Editing a nanobody against a bacterial protein domain

The target is a bacterial large polyvalent protein-associated domain-containing protein, possibly just one domain of it.

Target sequence: MDEDIFGKKDNSFNYQMLSRLKQDCNYFLGNGNRSERSLWAGSVDGQIAEMKSLWEQFSEDEKPEWLTYEEILDYEKKMKQDELKEEDK

Starting nanobody, numbered sequentially along the chain: QVQLVESGGGLVQAGGSLRLSCAASGSTSRIRVMGWYRQAPGKERELVAAIDLRYGLTYYADSVKGRFTISRDNAKNTVYLQMNSLKPEDTAVYYCAARELLSRRYYWGQGTQVTVSS

In silico complex, binder last:
């Protein structure tokens, strides 16, 4: 399957997408109060999967300086953190 | 299952305009990106424009920047390609394409012919 939509020949669209996906994650973890409706993908699992897929499409020399794969995994861990596991009730 | 139906193709003189439409129907809730490809006879299919349906981010091939505009109407599950200042080299079959969340699966329309005469 040829993946010319968001193709590797023009990274500018893909950098913009990845940046916005990251911003959604920051909002989710902060002022968004962990609301999945604010995420591009509509779910934590979908958001993280898309970020991983998009990040992996960049060649090694073109990975964004502002987002490492390890940071994506950190977002995954934080966003999947179960609010119910820590409860004063 | 998603079906894509294109419309708006035709014959136009150089310098003219056309507007293509692509309506998506079926199980559309997971569609996240839509766009237009074109293929001229004897040429490889090329991406012309794309739009992300949630953020509205757009992509244009260099050959069409400033002349073509992709837009969306999410209420109608429809994307449009406004093609201005058409040139004979824009002659091609234009295909609508859509991609689902978490999938490498693309849905394709049947294509609509655009012919630009000098």
């Amino acid at each position: 399957m040829d993946e010319d939509i968001f193709g590797k020949k023009d990274n500018s669209f893909n950098y913009q997408m990845l940046s916005r996906l990251k911003q959604d994650c920051n909002y989710f973890l902060g002022n968004g109060n962990r609301s999945e409706r604010s995420l591009w993908a509509g779910s934590v699992d979908g958001q993280i999967a898309e970020m991983k897929s998009l990040w992996e499409q960049f060649s090694e020399d073109e990975k964004p300086e502002w987002l490492t794969y390890e940071e994506i995994l950190d977002y995954e861990k934080k966003m999947k953190q179960d609010e119910l596991k820590e409860e004063d009730k | 299952q998603v079906q894509l139906v294109e419309s708006g193709g035709g014959l136009v003189q150089a310098g003219g305009s056309l507007r293509l439409s692509c309506a998506a129907s079926g199980s559309t809730s997971r569609i996240r990106v839509m766009g237009w490809y074109r293929q001229a006879p004897g040429k490889e299919r090329e991406l012309v424009a794309a739009i992300d349906l949630r953020y509205g981010l757009t992509y244009y091939a260099d050959s069409v920047k400033g002349r073509f505009t992709i837009s969306r109407d999410n209420a109608k599950n429809t994307v449009y390609l406004q093609m201005n200042s058409l040139k004979p080299e824009d002659t091609a079959v234009y295909y609508c394409a859509a991609r689902e969340l978490l999938s490498r699966r693309y849905y394709w329309g049947q294509g609509t012919q655009v012919t630009v005469s000098s």

Every structure and binding outcome here is a computer prediction, not a measurement.

Round 1. Does making Y55F and L101I in the starting nanobody help or hurt binding?

Prediction: It hurts. The binder's Y55, in CDR2, lies against target M17, R20, L21, D24 and W40, hydrogen bonding to D24 and the R20 backbone. Phenylalanine lacks the hydroxyl for those bonds, while isoleucine reshapes a CDR3 contact with target W40 and A41. The variant has no reliable pose, and either edit could be responsible.

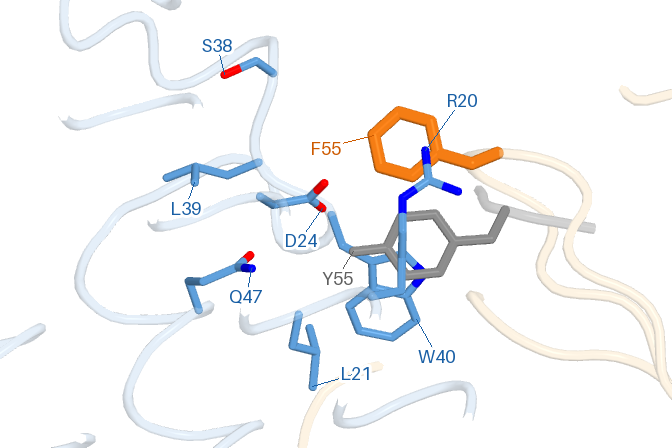
Y55F near target R20, D24 and W40, with the old side chain gray, the new one orange and target residues blue. Only one of the repeated predictions is pictured each time, with dashes for its possible hydrogen bonds; the text goes by what most predictions agree on, which may be fewer bonds.

Round 2. If the baseline, still the starting design, acquires R99Y and L101W, which way does binding move?

Prediction: Downward, most likely. Tyrosine cannot replace the salt bridge from CDR3's R99 to target E50, and tryptophan may be too bulky beside target W40 and A41. With no dependable pose, both explanations remain inferences.

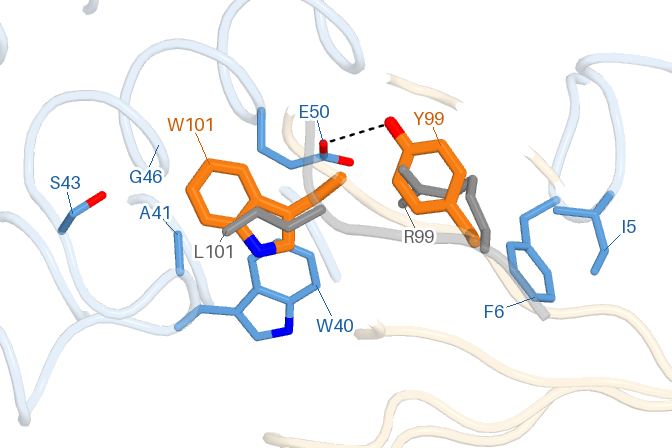
R99Y and L101W near target W40, A41 and E50.

Round 3. Do Y59S and Y106N loosen the binder's hold?

Prediction: No, the hold becomes firmer. In CDR2, Y59 rests against target D10 and F13; serine keeps the F13 contact and hydrogen bonds to D10. In CDR3, asparagine preserves Y106's contact with target I5 and adds a bond to the E3 backbone. Either new bond might help, and both edits enter the baseline.

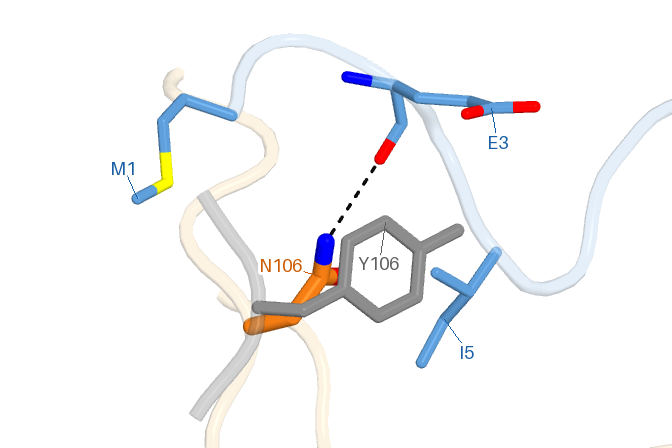
Y106N near target E3 and I5.

Round 4. Is V33I a neutral change?

Prediction: No, it is beneficial, and it stays. This CDR1 position touches target F6 before and after. Isoleucine's extra carbon may fill the space beside that ring more snugly.

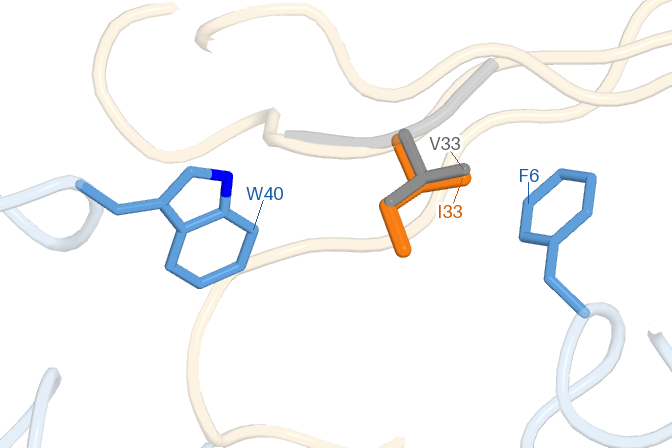
V33I near target F6 and W40.

Round 5. Is the I33L and Y55L variant an improvement or a regression?

Prediction: A large regression. Leucine moves the branch point of the side chain touching target F6, and at binder position 55 it offers neither a ring nor a hydroxyl for target R20 and D24. No convincing pose emerges to separate the effects.

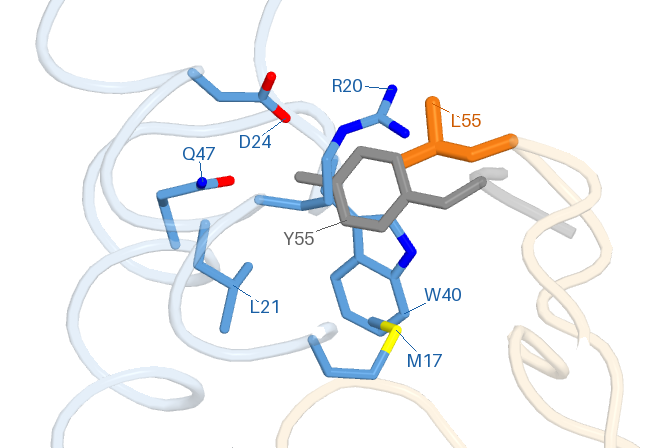
Y55L near target M17, R20, D24 and W40.

Round 6. Do R54S and N106V help or hurt?

Prediction: They hurt badly. CDR2's R54 lies against target W40 and hydrogen bonds to the L39 backbone, whereas the short serine only grazes W40. Valine retains N106's contact with target I5. The lost arginine seems the likelier cause, though it is not tested alone.

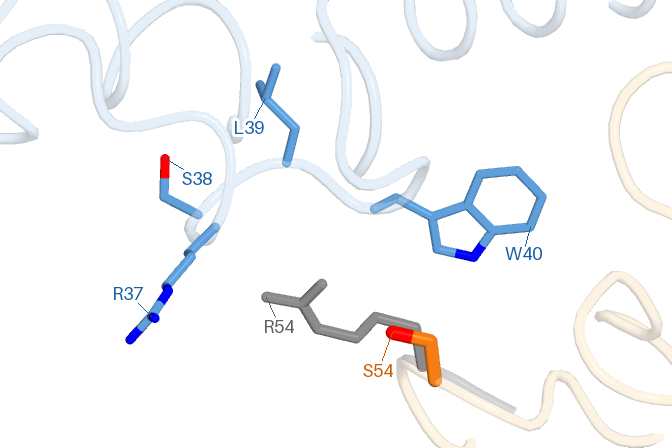
R54S near target L39 and W40.

Round 7. If the baseline acquires Y55R, where does binding go?

Prediction: Sharply downward, with no trustworthy pose. Arginine could in principle pair with target D24, but it brings positive charge near R20 and gives up the ring that fits among M17, L21 and W40. This lone edit suggests that hydrogen bonding ability is not enough here.

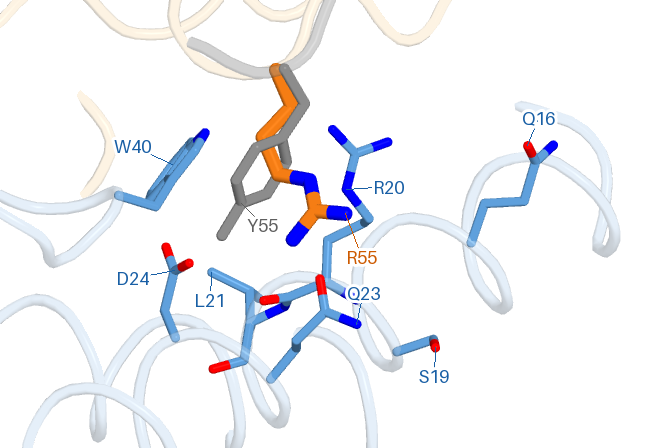
Y55R laid onto the baseline's pose, near target R20, L21, D24 and W40.

Round 8. Do G35Y and Y55F weaken the hold?

Prediction: Yes, greatly. CDR1's G35 only brushes target F6, and the much larger tyrosine merely brushes F13. Binder F55 keeps target R20 and W40 but loses both hydrogen bonds. The binder shifts, gaining contacts with target F13 while its R32 loses bonds to the W40 and A41 backbone. Added bulk, the missing hydroxyl or both could drive the shift.

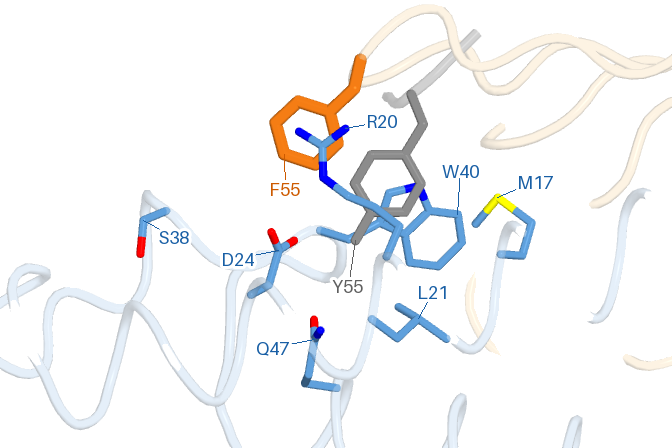
Y55F near target R20, D24 and W40.

Round 9. Are E100K and L101P neutral together?

Prediction: No, they are beneficial, and both are kept. In CDR3, E100 has no steady partner, and lysine only skims target E50, though the charge reversal may suit that acidic neighbor. Proline keeps L101's contact with target A41, drops W40 and may stiffen the loop. Elsewhere, binder I33 gains target I5 and W40, while binder R32 and Y37 each lose a hydrogen bond. The contacts do not clearly explain the gain.

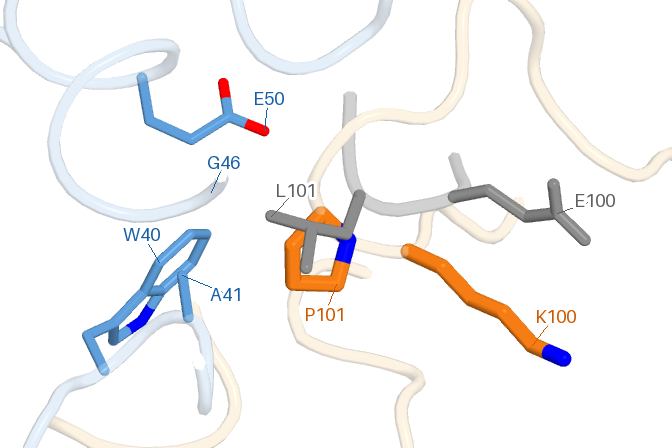
E100K and L101P near target W40, A41 and E50.

Round 10. Do D52N and R54Y make an improvement or a regression?

Prediction: A large regression, without a credible pose. In CDR2, D52 touches target M17 and hydrogen bonds to W40, while R54 now bonds to the backbone of target R37, S38 and L39. Asparagine may accept the W40 bond less well, and tyrosine cannot match arginine's spread of hydrogen bond donors.

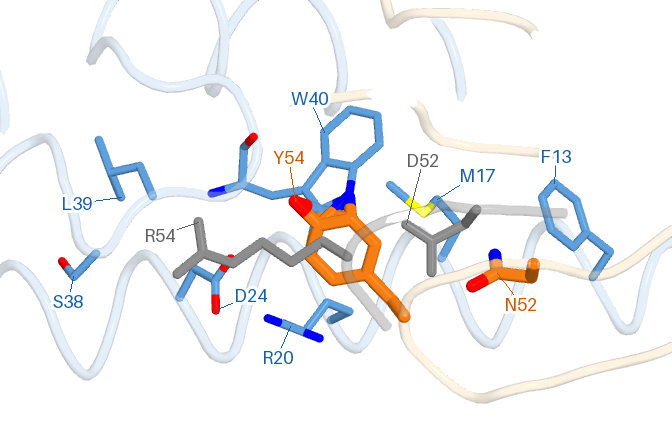
D52N and R54Y near target M17, S38, L39 and W40.

Round 11. Do L102G and N106Y help or hurt?

Prediction: They help, and both join the baseline. Glycine gives up L102's contact with target G46 but keeps the backbone hydrogen bond to E50, perhaps letting CDR3 settle more comfortably. The restored Y106 trades asparagine's bond to target E3 for one to D4, and lies against D4 and I5. Binder R32 and Y37 recover their bonds to the target backbone, although binder R99 loses a salt bridge to D4.

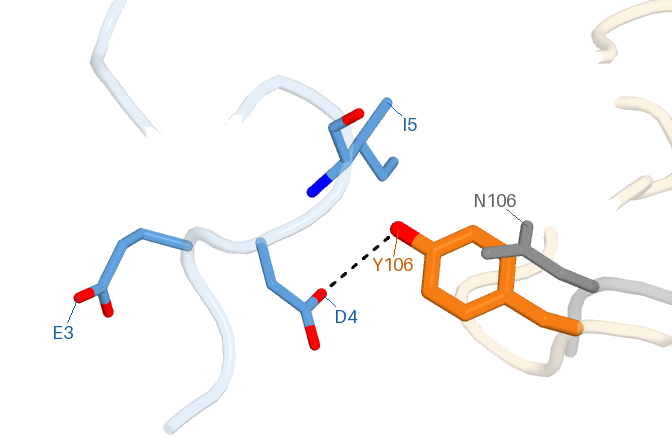
N106Y near target E3, D4 and I5.

Round 12. If the baseline acquires P101E, which way does binding move?

Prediction: Steeply downward. Glutamate touches the same target residues that proline now does, W40, A41 and G46, and the only loss is binder L47's contact with target F6. That hardly explains the drop. Plausibly, negative charge is unwelcome on this nonpolar patch near target E50, or the loop misses proline's rigidity.

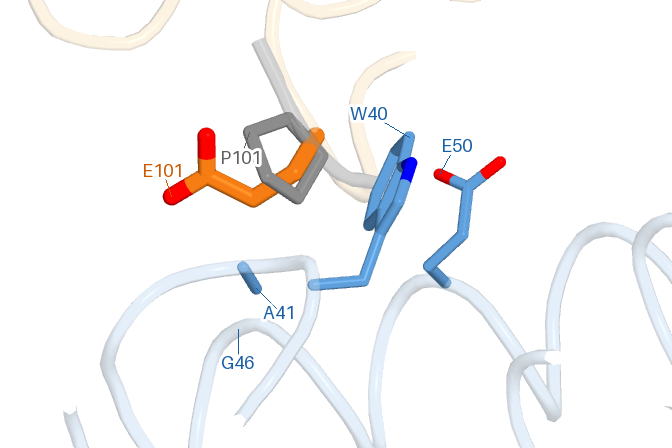
P101E near target W40, A41, G46 and E50.

Round 13. Do R32V and D52M reduce the hold?

Prediction: Yes, severely, and no reliable pose is found. CDR1's R32 lies along target W40 and A41 and bonds to their backbone, while binder D52 also bonds to W40. Two nonpolar replacements probably strip away this polar anchoring.

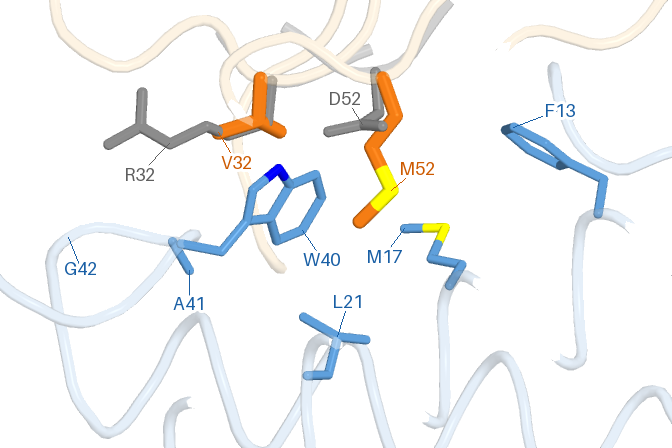
R32V and D52M near target M17, W40 and A41.

Round 14. Are L57W and S59Q neutral?

Prediction: No, they are strongly detrimental. In CDR2, tryptophan keeps L57's contacts with target F13, Q16 and M17 and adds R20. Glutamine touches target G7 and F13 but loses serine's bond to D10. Meanwhile, binder D52 loses target M17 and binder Y55 loses L21, suggesting that the larger side chains disturb the loop's fit.

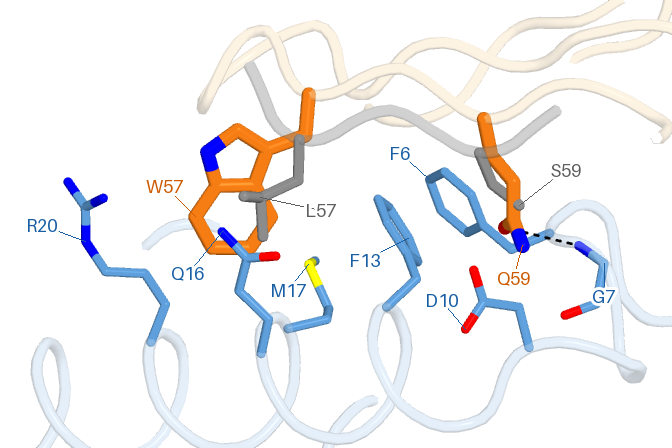
L57W and S59Q near target D10, F13, M17 and R20.

Round 15. Is Y106N on its own an improvement or a regression?

Prediction: Neither; it performs about on par, so Y106 stays. Tyrosine's packing and hydrogen bonds with target D4 and I5 give way to glancing contacts with E3, D4 and F6. Those interactions appear dispensable, which points to L102G as the main contributor in round 11.

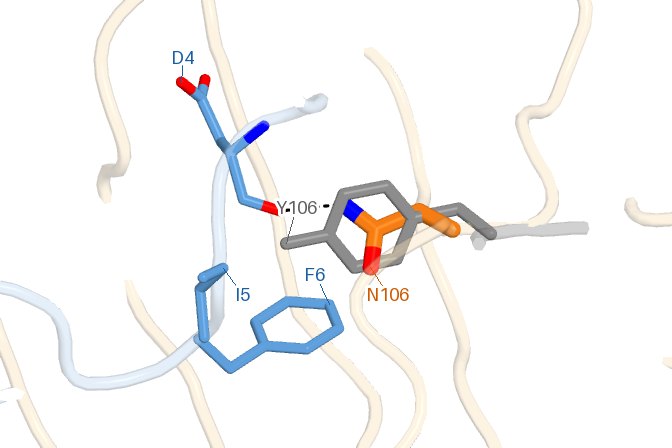
Y106N near target D4, I5 and F6.

Round 16. Do Y55F and P101L help or hurt?

Prediction: They hurt considerably. Phenylalanine again removes the hydroxyl serving target R20 and D24, and leucine undoes the proline beside target W40, A41 and G46. There is no dependable pose, and the blame cannot be divided.

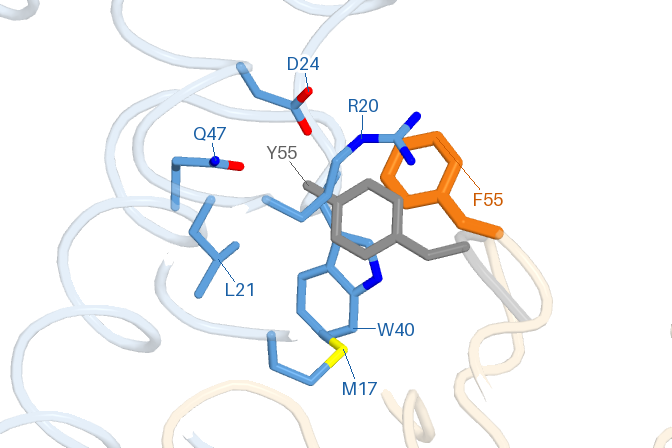
Y55F near target R20, L21, D24 and W40.

Round 17. If the baseline acquires D52Y and P101I, where does binding go?

Prediction: Far downward. Tyrosine reaches target F13, M17 and W40 and bonds to E50, but loses aspartate's bond to W40. Isoleucine retains proline's partners. Despite new contacts elsewhere, binder R32 loses its bonds to the target W40 and A41 backbone, so the extra bulk may displace a more valuable anchor.

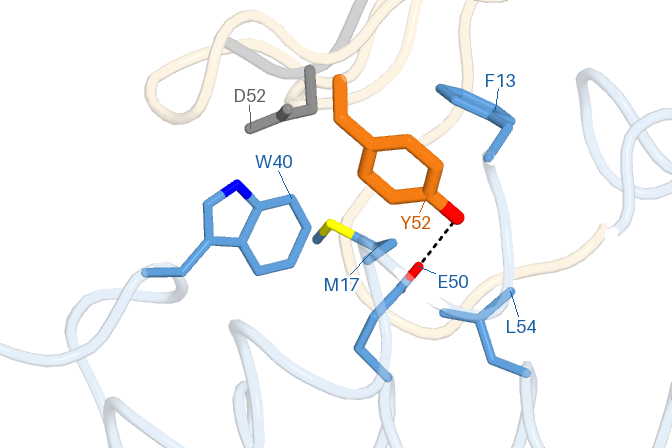
D52Y near target F13, M17, W40 and E50.

The best design is the round 11 baseline, carrying V33I, Y59S, E100K, L101P and L102G. It has a confidently modelled interface and is predicted to bind far better than the start.

Final sequence: QVQLVESGGGLVQAGGSLRLSCAASGSTSRIRIMGWYRQAPGKERELVAAIDLRYGLTSYADSVKGRFTISRDNAKNTVYLQMNSLKPEDTAVYYCAARKPGSRRYYWGQGTQVTVSS

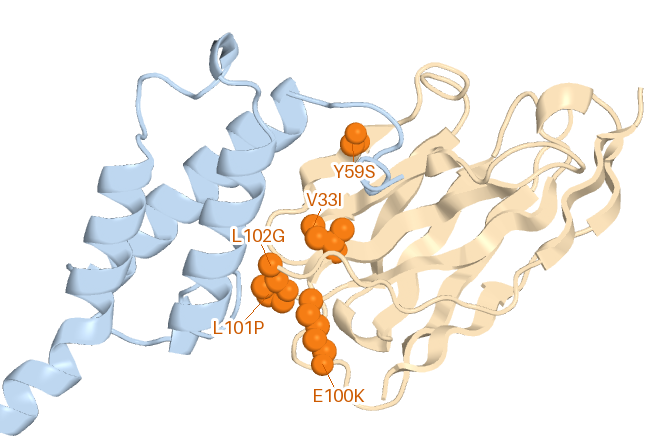
The final complex, with the target pale blue, the binder pale orange and side chains that differ from the start as orange spheres.

So what does this target want? The predictions favor a binder that surrounds target W40, with arginines at binder positions 32 and 54 bonding to the nearby backbone and aspartate at 52 bonding to W40 itself. They favor tyrosine at 55, its ring among target M17, L21 and W40 and its hydroxyl toward R20 and D24. Every variant that changes these binder positions fares worse, though only Y55R does so as a lone edit.

Around that core, the models prefer modest side chains on the binder: isoleucine at 33, leucine at 57 against target F13 and M17, and serine at 59 for target D10. In CDR3 they favor R99 paired with target E50, followed by lysine, proline and glycine, while position 106 accepts tyrosine or asparagine. Binder framework residues Y37 and L47 cover target I5 throughout the first and final designs.

The predictions argue against negative charge at binder position 101 and, less directly, against added bulk at 35, 52 or 57. Above all, they discourage trading the hydrogen bonds around target W40 and D24 for extra contact elsewhere.